# Substitutions in a minibinder for a thioesterase

The target was a thioesterase from Alphaproteobacteria, possibly a single domain of it: MPKELKYGPIFLEETIKEDWIDFNGHMNMAYYVLLFDQALTNFLDSLGLGRNYVRASGKSLFALENHVTYQHELKQGEPVCVHFQLLDMDSKFIHYFMRLFHKDAPTTAATMEQISLHVNMENRMPTRFLEKNMTALLKIRDDHEKYDKPREMGRTIAIRRHPKKSSATPQSSES

The starting binder had 69 residues: MRLRPVKTLPYIGPNGEPEVLVQFAPDPDDTDDANIFVIFYDPNDPDGLQKALEAAERAYEAEQREREQ

The site was mostly helical. One side ran from the target's Asp45 to Ser57, and the other from Leu130 to Tyr147, including Lys132, Ala136, Lys139, Ile140 and Asp143. The binder met it with three strands, several loops and a helix.

All the structures and binding outcomes here were computed, and none was measured. Each step began from the best design so far, which we call the parent.

## Q23W

With Q23W, the predicted grip on the target loosened. The binder's Gln23, on the second strand, had hydrogen-bonded to the backbone of the target's Asp45 and Ser46. The variant could not be placed reliably, perhaps because a bulky indole cannot reproduce the bonds of a slender amide.

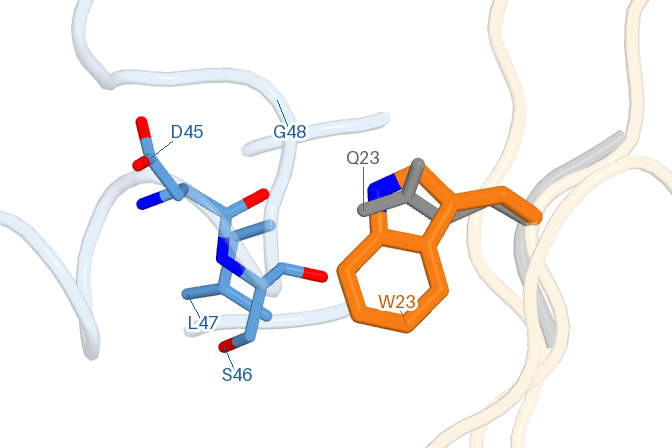
Q23W overlaid on the parent's pose near target Asp45 and Ser46, with the old side chain gray, the new one orange and target residues blue. Each close-up shows one of several predicted models, with close polar atoms joined by dashes; the discussion ignores those that don't recur across predictions.

## A34S

Next came A34S, which enhanced predicted binding. In a binder loop, Ala34 had rested against the target's Ala56 and Ser57. Serine lay against Tyr53 instead and kept a backbone hydrogen bond to Lys132, while the binder's Ile36 lost its own bond to that lysine. These exchanges did not clearly explain the gain. The variant became the parent.

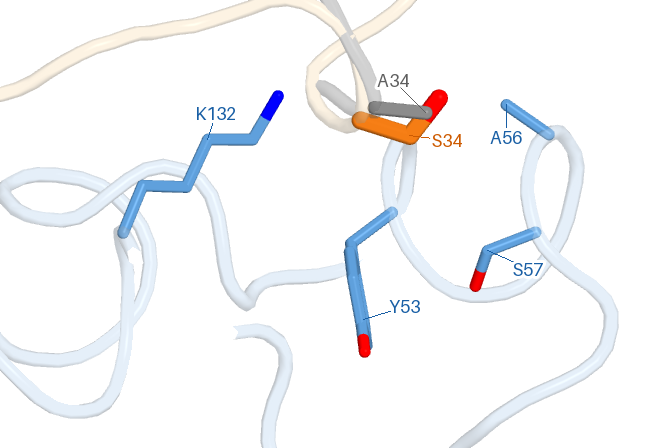
A34S with target Tyr53, Ala56, Ser57 and Lys132.

## F40D

Given F40D, modelled binding dropped sharply. Phe40, on the binder's third strand, had covered the target's Ala136, Lys139 and Ile140. With aspartate, no dependable pose emerged. A short, charged side chain was probably a poor match for this largely nonpolar patch, even with a lysine nearby.

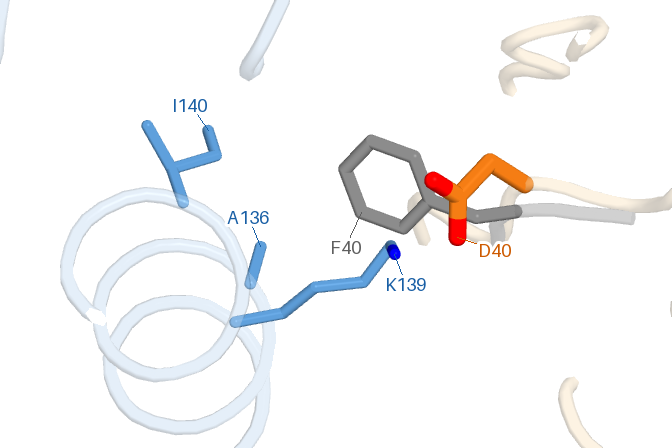
F40D overlaid on the parent's pose beside target Ala136, Lys139 and Ile140.

## E19M, S34A and N35D

With E19M, S34A and N35D, the computed grip loosened greatly, and the binder's position became uncertain. Its Glu19, on the second strand, had formed a salt bridge with the target's Lys139, though close to the like-charged Asp143. Methionine removed both attraction and repulsion. Loop residue Asn35 had only grazed Lys132, and position 34 merely regained its original alanine. The lost bridge was a plausible cause, but was not tested alone.

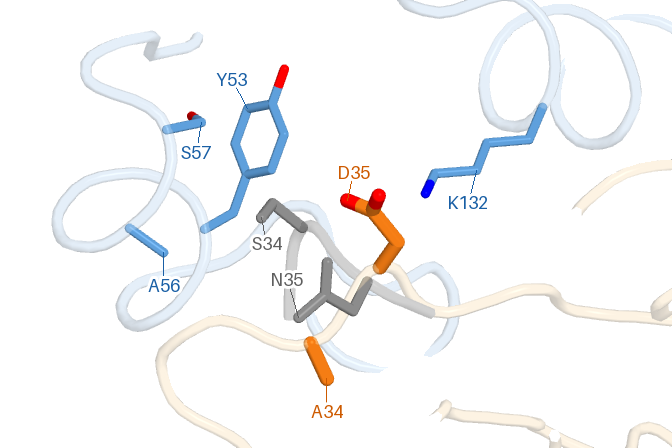
S34A and N35D overlaid on the parent's pose near target Tyr53, Ala56 and Lys132.

## D32Q, D33S and I36N

We turn to D32Q, D33S and I36N, which greatly diminished predicted binding. All sat in one binder loop. Asp32 had touched the target's Ala56, Asp33 had nestled against Gly48, Asn52 and Tyr53, and Ile36 had brushed Gly48 and Lys132. No trustworthy arrangement remained, possibly because the substitutions together reshaped the loop.

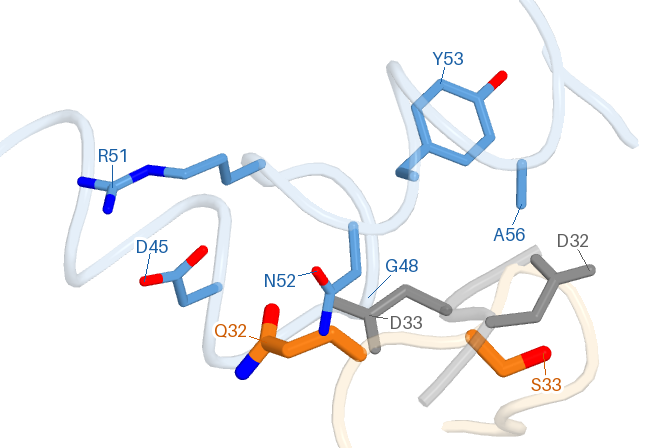
D33S and D32Q near target Gly48, Asn52, Tyr53 and Ala56.

## Q23L, D33Y and E63D

Given Q23L, D33Y and E63D, expected binding fell steeply, and the pose was unresolved. Leucine could not make the binder's side-chain hydrogen bonds at position 23, and tyrosine added bulk at 33. Aspartate shortened Glu63, on the binder's helix, which had formed a salt bridge with the target's Lys132. Any of these could have contributed.

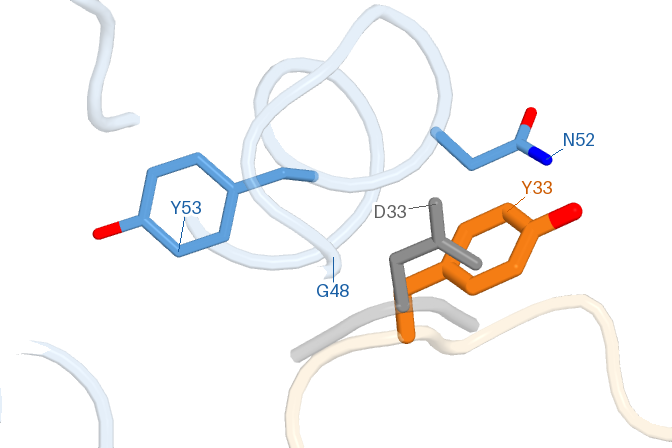
D33Y overlaid on the parent's pose beside target Gly48, Asn52 and Tyr53.

## Y11N

With Y11N, the modelled grip became much looser. Tyr11, on the binder's first strand, had leaned on the target's Ile140 and Asp143 and hydrogen-bonded to the latter. The variant found no convincing placement. Asparagine can form hydrogen bonds, but it presumably lacked the reach to make this one.

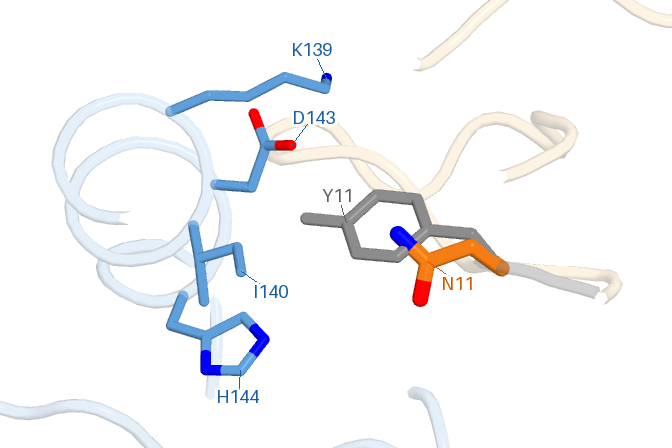
Y11N overlaid on the parent's pose near target Ile140 and Asp143.

## I12P and G13N

The pair I12P and G13N enhanced computed binding. In the loop after the binder's first strand, Ile12 had touched the target's Glu4, whereas proline settled against the target's Pro9. Gly13 had skimmed Tyr147, and asparagine made no lasting contact. Proline may have stiffened the loop usefully, though neither substitution was isolated. Both passed into the new parent.

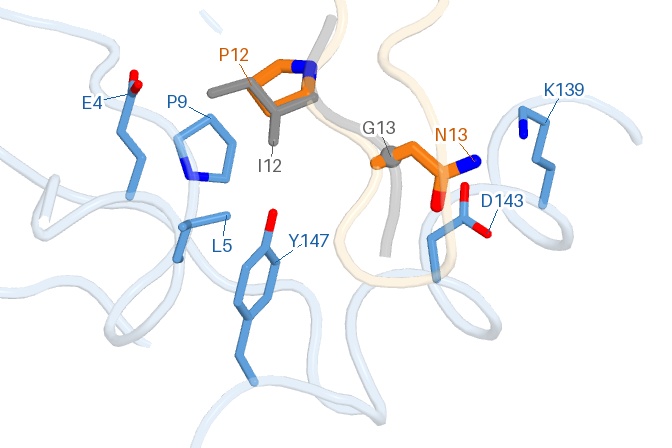
I12P and G13N with target Glu4, Pro9 and Tyr147.

## Y11F

Given Y11F, predicted binding dropped heavily, leaving no reliable pose. The binder's Tyr11 had lain against the target's Lys139, Ile140 and Asp143. Phenylalanine kept the ring but lacked the hydroxyl that bonded to Asp143. Taken with Y11N, this suggested that the position needed a hydrogen-bond donor held at the right distance.

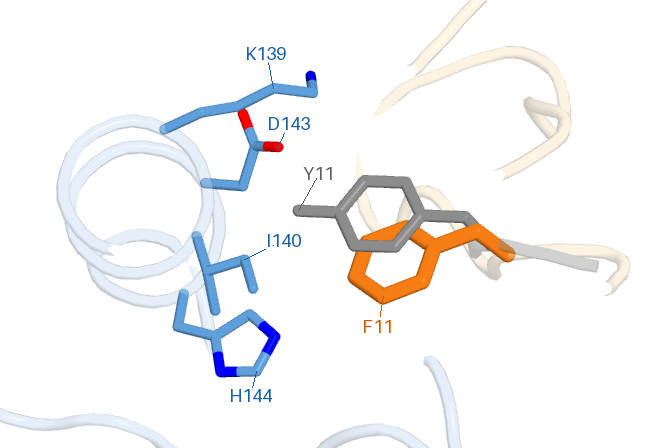
Y11F overlaid on the parent's pose near target Lys139, Ile140 and Asp143.

## P14N and V38M

With P14N and V38M, the expected grip weakened greatly, and the complex was poorly defined. The binder's loop residue Pro14 had rested on the target's Lys146 and Tyr147, and Val38, on the third strand, had fitted against Leu47 and Ala136. Asparagine may have slackened the loop, or the longer methionine may have crowded its neighbors.

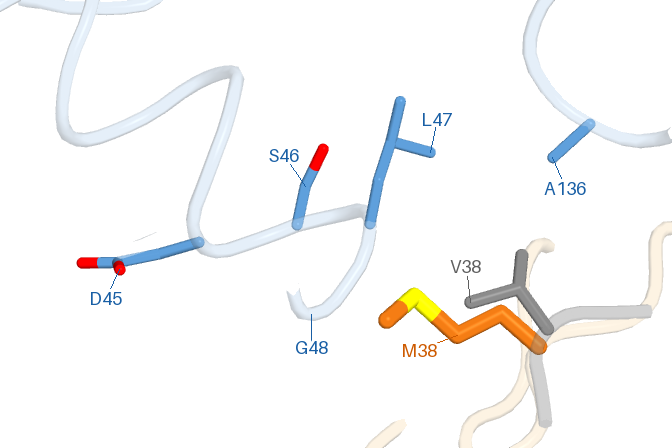
V38M overlaid on the parent's pose near target Leu47 and Ala136.

## N15M, D33I and N35Q

Here we examine N15M, D33I and N35Q, which strongly diminished modelled binding. Among these binder loop residues, Asn15 had met the target's Lys146, Asp33 had sat by Asn52 and Tyr53, and Asn35 had hardly reached Lys132. The variant had no credible placement. Two polar contact residues had turned hydrophobic, but their effects could not be separated.

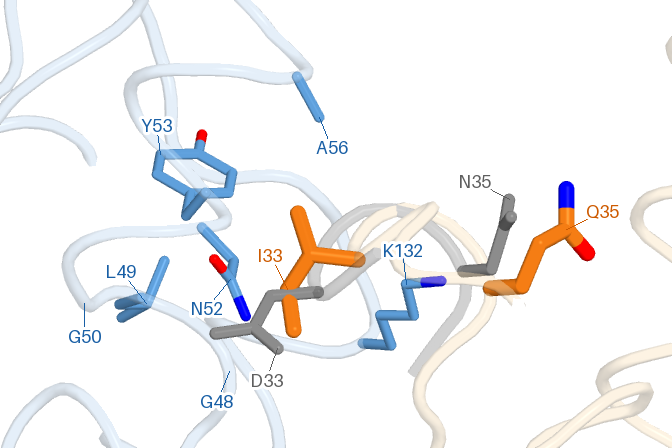
D33I and N35Q near target Asn52, Tyr53 and Lys132.

## D33N

Given D33N, computed binding stayed about level. The binder's Asn33 kept the contacts with the target's Gly48, Asn52 and Tyr53, and no longer put a negative charge near Asp45. That relief brought no evident gain, suggesting that the charge mattered little here. The parent retained aspartate.

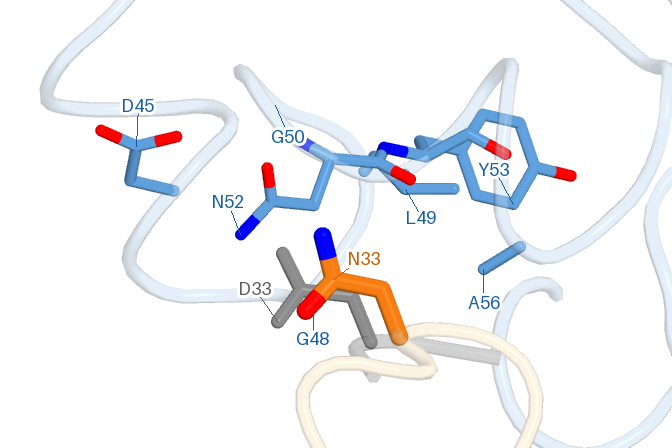
D33N with target Asp45, Gly48, Asn52 and Tyr53.

## L9V

With L9V, the predicted grip loosened. Leu9, on the binder's first strand, had reached the target's Ser46, while valine made no persistent contact. Being one carbon shorter, it probably could not span the gap.

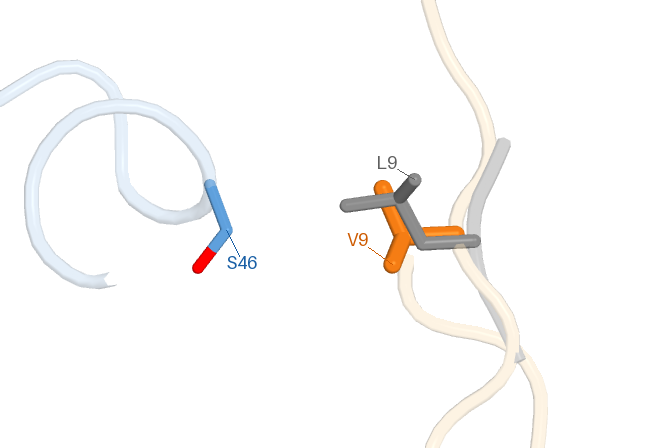
L9V beside target Ser46.

## I39L, A59L and Y60R

Next were I39L, A59L and Y60R, which greatly enhanced predicted binding. None of the original binder residues had held a steady target contact, and neither did the new Leu39 on the third strand or Arg60 on the helix. Leu59, also on the helix, reached the target's Glu131 and Lys132, probably lying along their nonpolar stems. That offered a likely explanation, although the other two might have helped through the binder's fold. All three were carried forward.

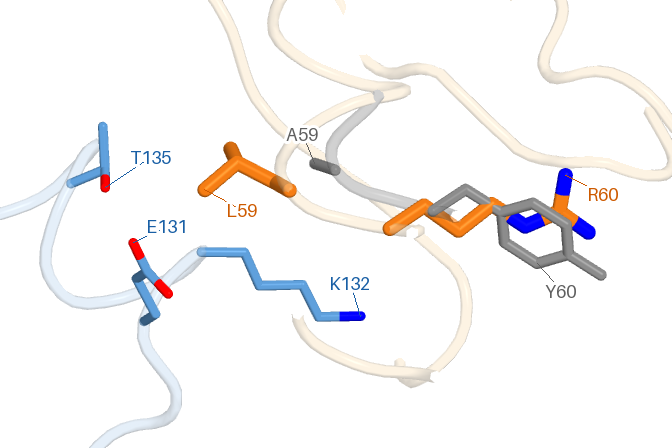
A59L and Y60R near target Glu131, Lys132 and Thr135.

## T31S and L59K

Given T31S and L59K, modelled binding dropped a long way, with no settled pose. The binder's loop residue Thr31 had made only glancing contact with the target's Asn52. Lysine at 59 replaced the leucine with a positive charge that could have faced Lys132 as well as Glu131. It seemed the likelier cause, but was not tried separately.

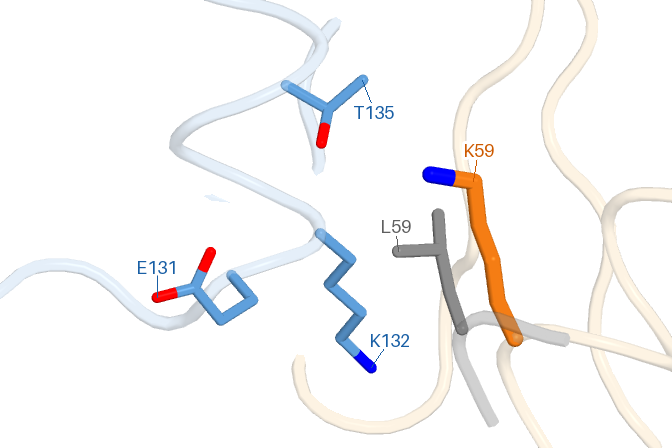
L59K near target Glu131, Lys132 and Thr135.

## E19F, Q23K and D32N

With E19F, Q23K and D32N, the computed grip slackened severely, and the binder could not be located with confidence. It gave up the salt bridge to the target's Lys139 and the amide that bonded to the Asp45 and Ser46 backbone. It also lost a charge beside Ala56. The first two changes may have removed polar anchors on both sides of the site.

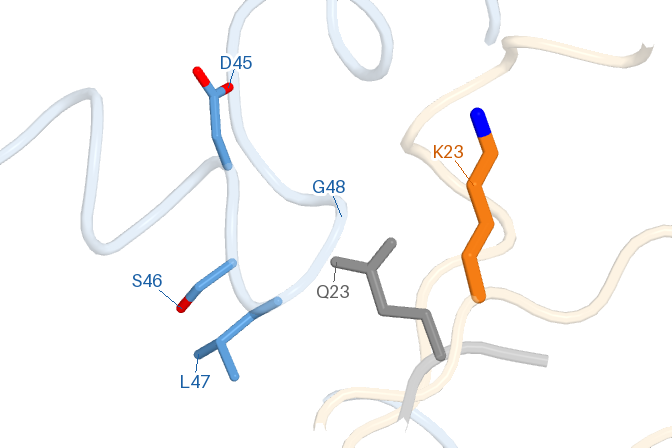
Q23K overlaid on the parent's pose near target Asp45 and Ser46.

## P12F and F37L

The combination of P12F and F37L greatly diminished expected binding. The binder's Pro12 had touched the target's Pro9 and made a backbone hydrogen bond to Tyr147. Phenylalanine met Glu4 and Leu5 instead. On the third strand, Leu37 still lay against Lys132, as Phe37 had.

Elsewhere, the binder's Asn15 left the target's Lys146, while Pro14 gained Asp143 and Leu59 gained Thr135. These new contacts evidently did not compensate for what may have been a displaced loop or the loss of the ring at 37.

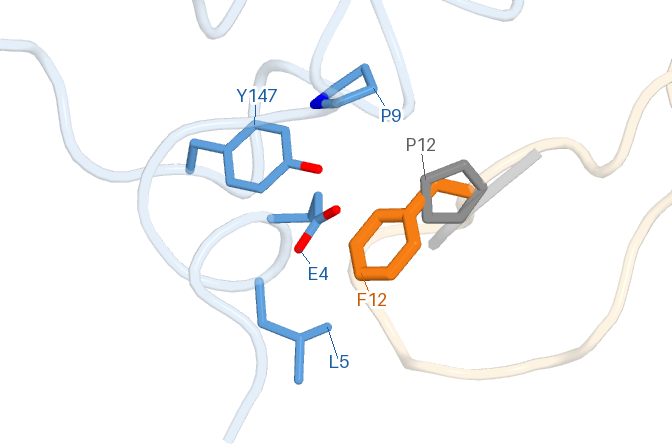
P12F with target Glu4, Leu5, Pro9 and Tyr147.

## D33Y

Given D33Y alone, predicted binding dropped sharply, and no reliable pose was found. The binder's Asp33 had fitted against the target's Gly48, Asn52 and Tyr53. Since the similarly sized asparagine had been tolerated, tyrosine was probably too large. This substitution could have accounted for the earlier result with Q23L, D33Y and E63D.

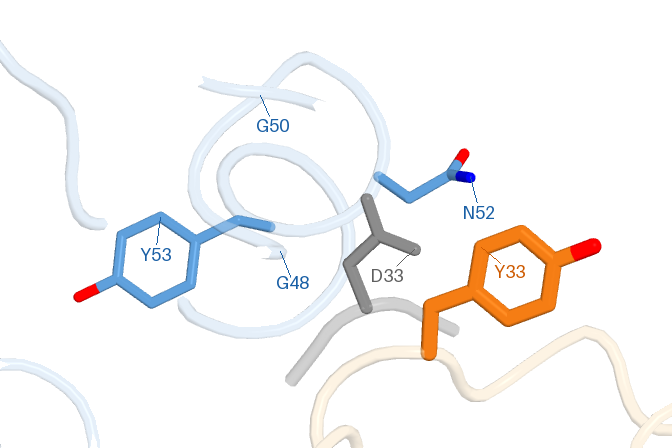
D33Y near target Gly48, Asn52 and Tyr53.

## What this target wanted from a binder

The best design carried I12P, G13N, A34S, I39L, A59L and Y60R. Its predicted binding was far better than at the start, and its interface was modelled with confidence.

Its sequence was: MRLRPVKTLPYPNPNGEPEVLVQFAPDPDDTDDSNIFVLFYDPNDPDGLQKALEAAERLREAEQREREQ

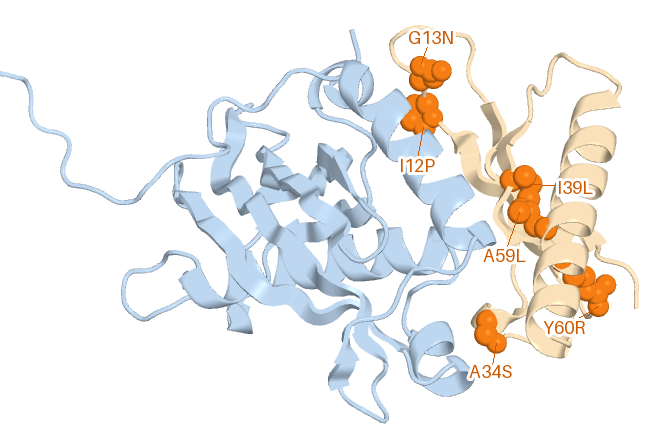
The final complex, with the target pale blue, the binder pale orange and side chains that differ from the start as orange spheres.

On the binder's strands, the predictions favored tyrosine at 11 to bond with the target's Asp143, and phenylalanine at 40 to cover Ala136, Lys139 and Ile140. They also favored glutamine at 23 for the Asp45 and Ser46 backbone, and leucine at 9 to reach Ser46. In the loops, they favored serine at 34 and a small polar residue, aspartate or asparagine, at 33.

Other preferences rested on combined substitutions and were less certain. These included the binder's Pro12 and Pro14 near the target's Tyr147, Val38 against Leu47 and Ala136, and Phe37 and Leu59 against Lys132. The same held for Glu19 and Glu63, which paired with the target's Lys139 and Lys132 respectively.

The predictions disfavored bulky rings at binder positions 23 and 33, an acid at 40, a shorter side chain at 9, and loss of the tyrosine hydroxyl at 11.